The target was a DUF2867 domain-containing protein from Nocardia, or possibly one domain of it. Its binding site was a largely hydrophobic surface of helices, strands and loops, bordered by arginines. All structures and binding outcomes described here were computed, and none was measured.

Target sequence: MPNASSAPLAAAAIAAPDYTDAYSVAVPPGATTDPAAWTRAIFGRTAFPELAASDTEHLTGQTMPMLEFVASVRVVDARVTLTTVVRYRNALGRLYFFVVRPFHRRLVPRMLTRAERRMRHAG

The starting design was an 88-residue minibinder: DEAKRALEIALRLKEKLVDVEDDGDGDDGLVDLIDFLEESIAELKASKNSEANAFLIFILSEFLEDIKEDPRRFKRDNADFFRELRER

Computed backbone of the complex, before any changes:
Amino acid sequence: MPNASSAPLAAAAIAAPDYTDAYSVAVPPGATTDPAAWTRAIFGRTAFPELAASDTEHLTGQTMPMLEFVASVRVVDARVTLTTVVRYRNALGRLYFFVVRPFHRRLVPRMLTRAERRMRHAG
Amino acid sequence: DEAKRALEIALRLKEKLVDVEDDGDGDDGLVDLIDFLEESIAELKASKNSEANAFLIFILSEFLEDIKEDPRRFKRDNADFFRELRER
């Protein structure tokens, strides 16, 4: 579960989540520590609408009819952490996320590795 | 309804990914997967409530990008994942 110390904006947006995960990569030497720039590197043009931002965290997400989710990109101590927080709005949301969860868990680490590679070479 | 259709697409994604593994060194499964991804993304984006499909559009788009970057690496790197999907 996210908490205020690990992903404060995500915790404020979805206080009672049904599902949480987090994946991290190191910030390459010389790369930006701007969390919004990291959101762009991780998601590209497929980034969800922005919900909130701070100096260390960029929060995006969407409310869908059956579930709500946020994606938190936080840059602290030379690490980028992508935290996904989901709350089911009904039983269909639970089933929906059960089906898509294995795809999500496979893709996110690959997205982070790709973003780290992009930031390493942008310098 | 859109939630049901989105769920159907996610379940068919599983089938298409398993077909890639079954195709071994062939390209037919991968071509079918690319076509499926492009068609499904277009369908979901064209729906009246496309924002309701945001998470699935994201999933499909990321698979498509991964395949287009390096199709052989995609098949190699995901072999264990395809096998796990079959067993579910």

Binder helix 3 lay across the site, with helices 1 and 4 also touching it. Each variant carried one mutation in the template, meaning the best design up to that point, and was compared with it.

The first mutation was E62D, in binder helix 3. The glutamate hydrogen-bonded to target T46, lay against L107 and M111, and formed a salt bridge with R114. In this mutant, predicted target binding was preserved, and the template stayed. The shorter aspartate lost target T46 and M111 but kept L107 and paired with R106 and R110 as well as R114. The added charge pairing may have offset the lost reach.

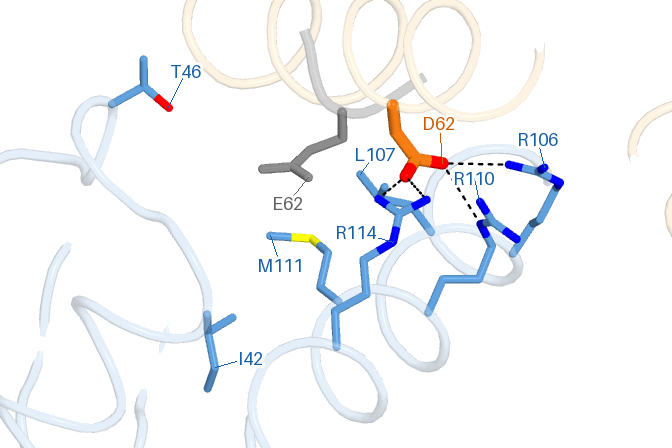
E62D, with the old side chain in gray, the new one in orange, and target residues including T46, R106, R110 and R114 in blue. The close-ups each come from a single predicted structure, whose polar contacts are dashed; the text goes by what most predictions agree on, which may be fewer bonds.

E62S put a small, neutral side chain in place of the same glutamate. The change seemed to hurt modelled binding and was dropped. Serine touched only target L107, while binder D66 picked up R114. Unlike aspartate, serine had no charge to make up for its shortness, which probably explains the difference.

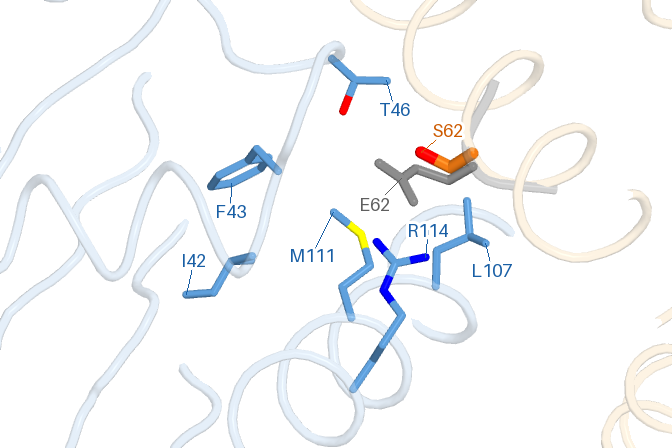
E62S beside target T46, L107, M111 and R114.

A52E replaced a helix 3 alanine that rested against P65 in a target loop. The substitution reduced predicted affinity and was not kept. Glutamate still touched target P65 but found no charged partner, and partly shielding a carboxylate against a proline ring may have been costly.

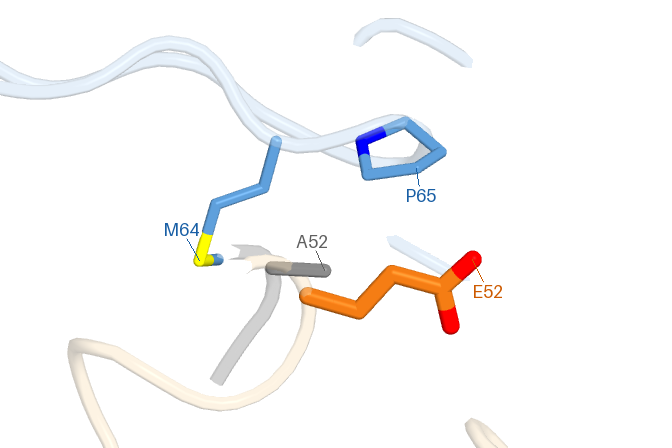
A52E next to target M64 and P65.

F81D, in helix 4, changed a phenylalanine that lay against target P102, F103 and R106. The variant's modelled grip was looser than before, so F81 stayed. Aspartate formed salt bridges with target R106 and R110 but lost P102 and F103. Exposed ion pairs apparently could not replace an aromatic ring covering nonpolar surface.

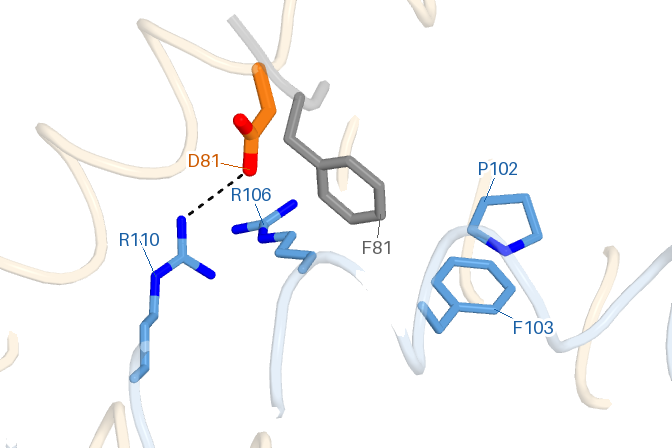
F81D with target P102, F103, R106 and R110.

F55V altered a helix 3 phenylalanine seated among target M64, F69, F97 and H104. The mutant was expected to bind less avidly than the template and was set aside. Valine kept target M64 and F69 and touched Y96 and V100, but did not reach F97 or H104. It was probably too small to fill this pocket.

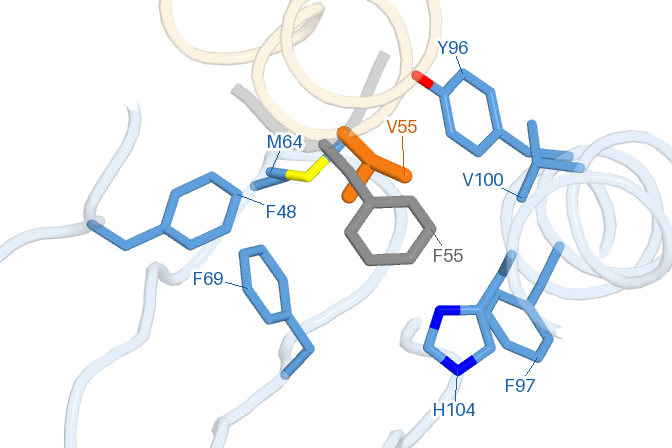
F55V among target M64, F69, Y96, F97, V100 and H104.

L17I exchanged a helix 1 leucine, which touched target F103, for its isomer. Predicted binding was diminished, and leucine was retained. Isoleucine still touched target F103, but farther away binder E62 lost its hydrogen bond to target T46 and binder E69 its salt bridge to target R117. Branching nearer the backbone may have shifted the helices, although the local contact offered no explanation.

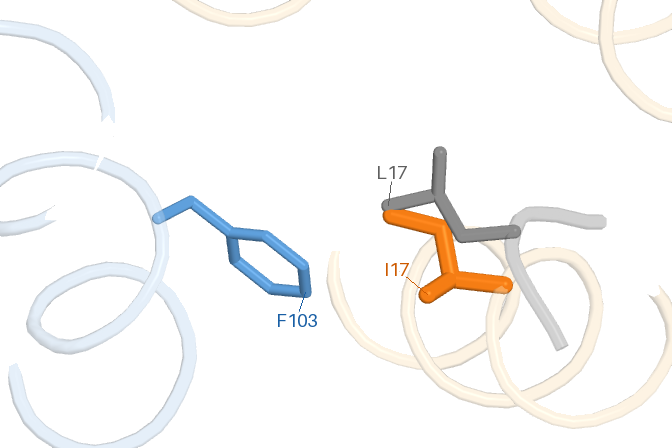
L17I beside target F103.

S61K lengthened a helix 3 serine that only grazed target T46. The change seemed to hurt computed binding and was discarded. Lysine made fuller contact with target T46, while binder L56 lost its backbone hydrogen bond to target Y96. A new positive charge may also have been unwelcome on a helix facing the target's arginines.

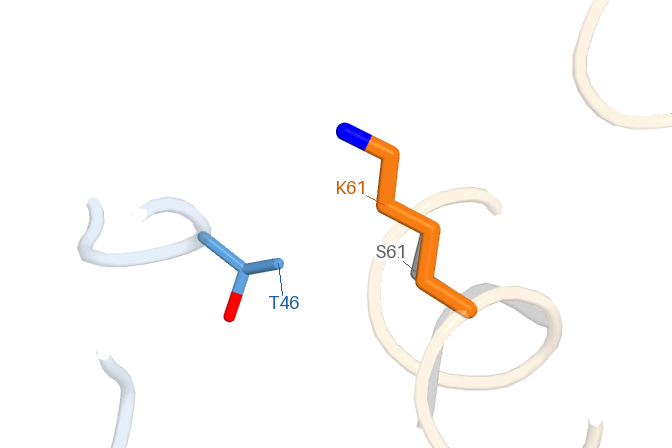
S61K next to target T46.

I59L changed an isoleucine in the middle of helix 3 that lay against target F103, H104 and L107. The substitution sharply reduced predicted affinity, so I59 stayed. Leucine kept those neighbors and added target V100, so the contacts did not account for the size of the loss. This central spot plausibly required isoleucine's particular shape as well as its hydrophobicity.

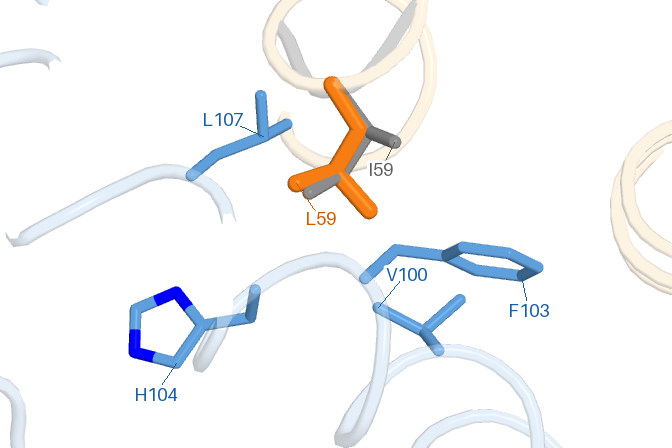
I59L among target V100, F103, H104 and L107.

D77E extended a helix 4 aspartate that formed a salt bridge with target R110 and hydrogen-bonded through its backbone to R106. The variant's predicted grip was tighter than before, and it became the template. Glutamate kept both interactions, and binder N78, A54 and F55 gained contact with target R110, M64 and Y96, respectively. Glutamate suits a helix better than aspartate does, and its extra length may have eased the pairing with the arginine.

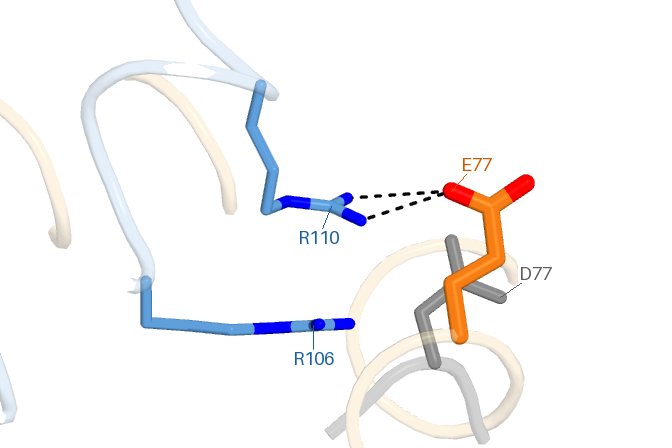
D77E with target R106 and R110.

E77V then put valine in place of that glutamate, the partner of target R106 and R110. The mutant was expected to bind far less avidly than the template, and E77 was kept. The backbone hydrogen bond survived, but the salt bridge vanished, as did the contact between binder N78 and target R110. The missing ion pair and valine's poor fit to a helix could both have contributed.

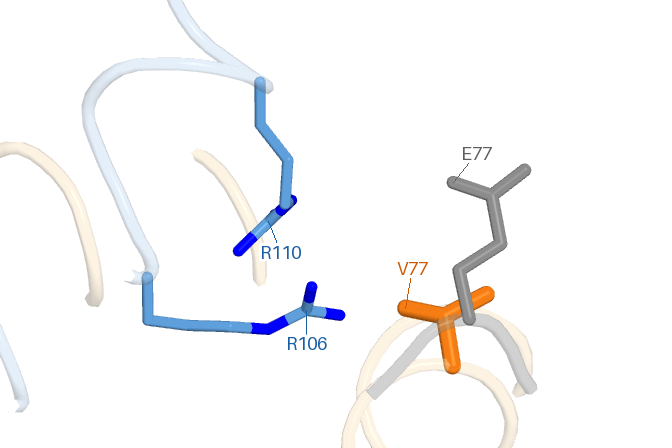
E77V with target R106 and R110.

D66W placed tryptophan in helix 3 where an aspartate had formed a salt bridge with target R110. Modelled binding was enhanced, and this variant became the template, carrying both E77 and W66. The indole lay against target R106, L107 and R110, and binder E65 gained a salt bridge with target R114. Arginine offers a nonpolar stem and a flat guanidinium group, so a broad ring probably used this patch better than a small acid had.

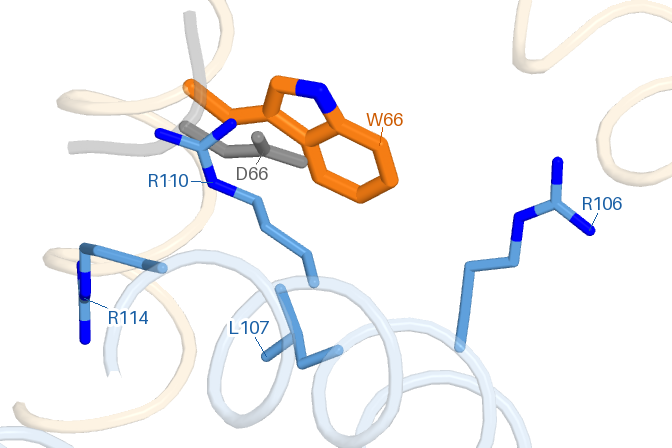
D66W beside target R106, L107, R110 and R114.

K4V replaced a helix 1 lysine that brushed target L92. The change seemed to do nothing to predicted binding and was not adopted. Valine made no lasting contact with the target, suggesting that this edge position contributed little with either side chain.

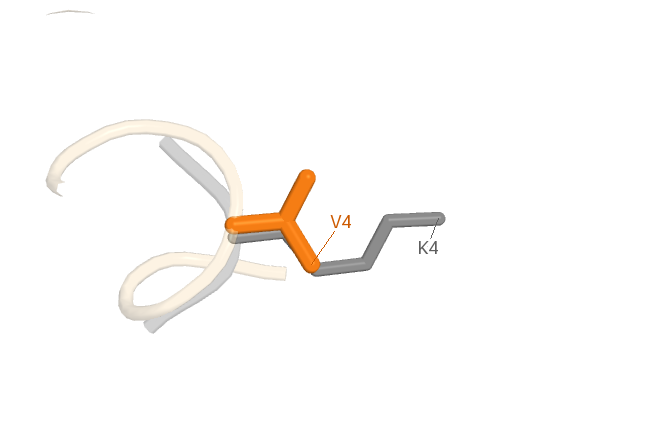
K4V, with no target residue near enough to appear.

W66E put an acid in place of the tryptophan lying against target R106, L107 and R110. The substitution greatly reduced computed affinity, so W66 remained. Glutamate formed a salt bridge with target R110, as did binder E77, but the ring's packing was gone, and binder E69 and D80 lost their bridges to target R110 and R106, respectively. Both acids tried here fared worse than tryptophan, which suggested that covering the patch mattered more than pairing with its charge.

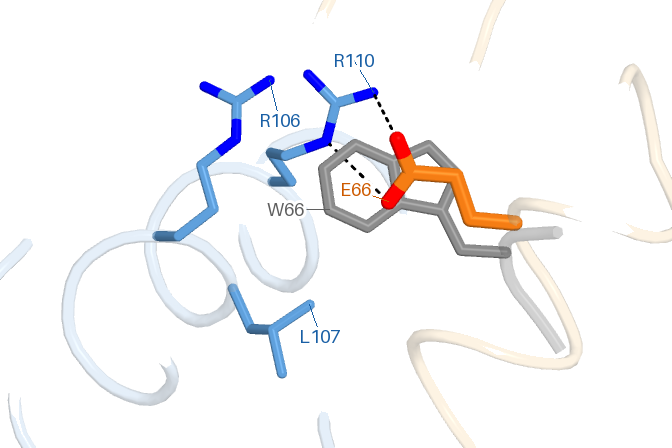
W66E with target R106, L107 and R110.

E62D was tried again, now in the template containing E77 and W66, where E62 lay against target L107 and M111 and paired with R114. This time the modelled grip was looser than before, and E62 stayed. Aspartate kept target L107 and bridged R110 and R114, but again lost M111 and now gained no bridge to R106. With W66 lying against that arginine, there may have been less compensation available for the shorter side chain.

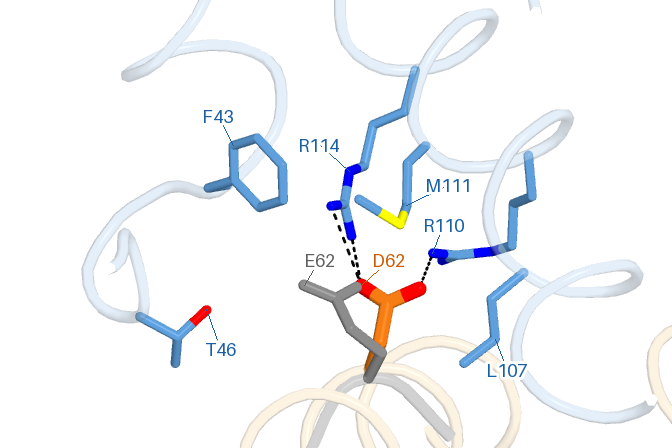
E62D beside target L107, R110, M111 and R114.

E77K reversed the charge of a glutamate that, in this template, held only its backbone hydrogen bond to target R106. The mutant was expected to bind about as well as the template, which was retained. Lysine kept that bond. With target R110 now engaged by binder W66 and E69, the charge at position 77 apparently mattered little, and lysine, unlike valine, sits comfortably in a helix.

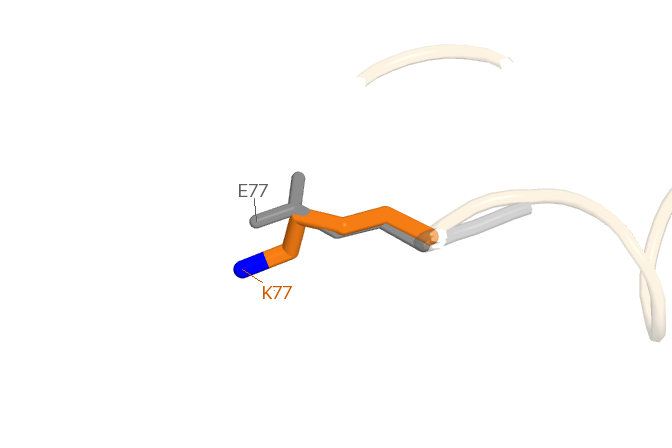
E77K, with no target residue close enough to be shown.

A54P changed an alanine near the start of helix 3 that touched target F48 and Q62. Predicted binding was preserved, and the template was unchanged. Proline kept both contacts and added target M64. It was probably tolerated because a helix's first turn has little need of the backbone NH that proline lacks.

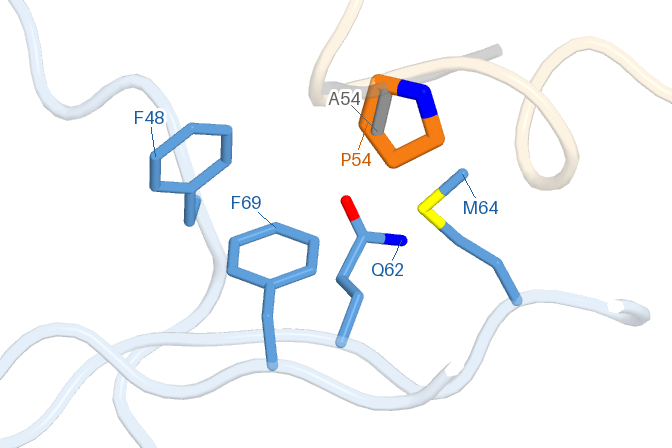
A54P among target F48, Q62, M64 and F69.

N53Y replaced the neighboring asparagine, which had no persistent contact with the target. The change seemed to help predicted binding, and it joined E77 and W66 in the template. Tyrosine itself only skimmed target M64, but binder A3 and A6 gained contact with target M66 and Y96, and binder E62 gained a salt bridge with target R110. The benefit may have come indirectly, from how the helices settled, but similar contacts had appeared in neutral variants, so the cause remained uncertain.

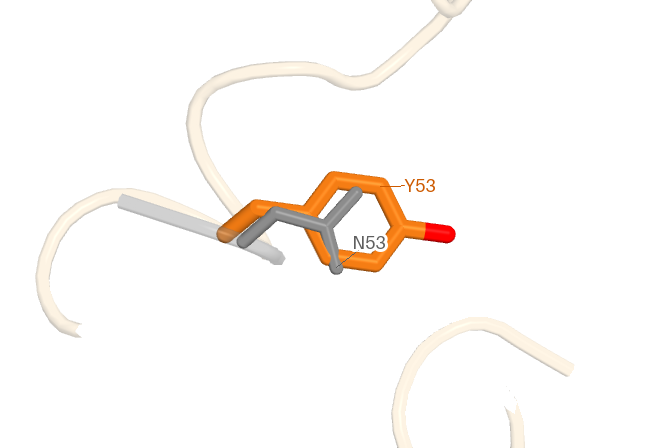
N53Y, with no target residue within drawing range.

K14R exchanged a helix 1 lysine at the fringe of target F103 for arginine. The substitution was neutral with respect to predicted affinity and was not carried forward. Arginine touched target F103 just as lightly, and binder A10 gained contact with target Y96. The two long, positive side chains appeared interchangeable here.

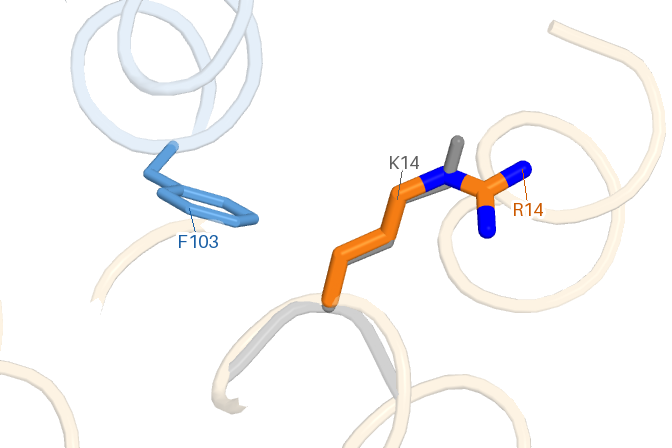
K14R near target F103.

E2D shortened a helix 1 glutamate that made glancing contact with target P65 and M66. The variant's modelled grip was no tighter or looser than before, and the template stood. Aspartate grazed only target M66, consistent with an exposed position that carried little of the interface.

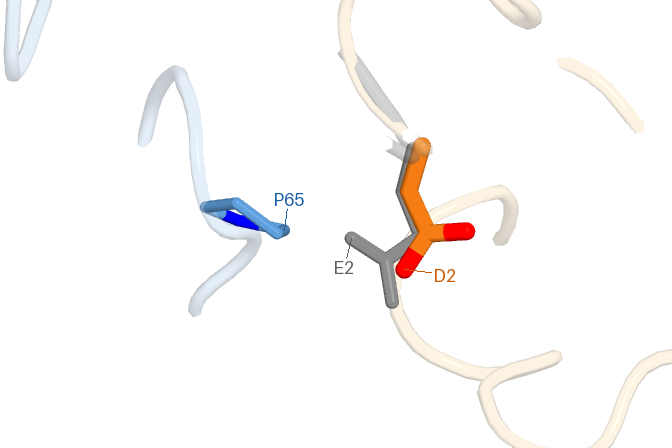
E2D near target P65.

The best design overall was the N53Y variant, which also carried D66W and D77E. It was predicted to bind far better than the starting design, and its interface was modelled with confidence.

Final sequence: DEAKRALEIALRLKEKLVDVEDDGDGDDGLVDLIDFLEESIAELKASKNSEAYAFLIFILSEFLEWIKEDPRRFKRENADFFRELRER

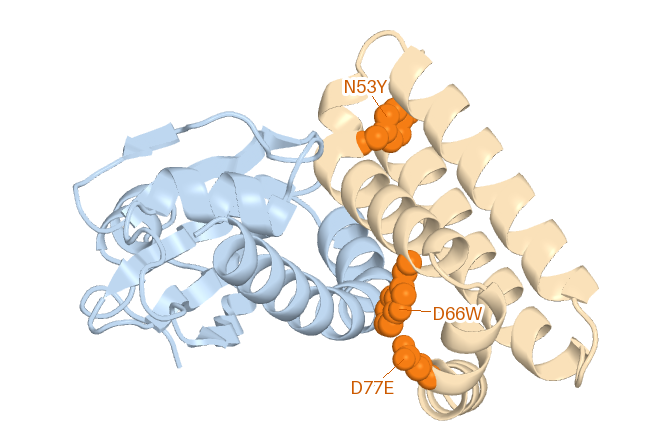
The final complex, with the target in pale blue, the binder in pale orange and the side chains that differ from the start as orange spheres.

The predictions favored a binder with a closely fitted hydrophobic center. On the binder, position 55 called for a large aromatic to fill the pocket at target M64, F69, F97 and H104, position 59 for isoleucine against target F103 and L107, and position 81 for an aromatic over target P102 and F103. Leucine was preferred at binder position 17. Binder L7, F58 and F63 extended this nonpolar surface but were never varied.

Along the target's arginines, the predictions favored a mixture of ring and charge: tryptophan at binder position 66 against target R106, L107 and R110, and glutamate at binder position 62, long enough to touch target M111 while pairing with R114. Binder E65, E69 and D80 supplied further salt bridges, though their value went untested. Binder position 77 did best with a long, helix-friendly residue, whose charge mattered little once W66 was present. Tyrosine was favored at binder position 53 for unclear reasons, while positions 2, 4, 14 and 54 tolerated the changes tried.

The predictions argued against trading binder F81 or W66 for an acid to gain salt bridges, shrinking F55 or E62, putting valine at 77, or adding the charges of A52E and S61K. They also warned against treating leucine and isoleucine as equivalent where the binder met target F103.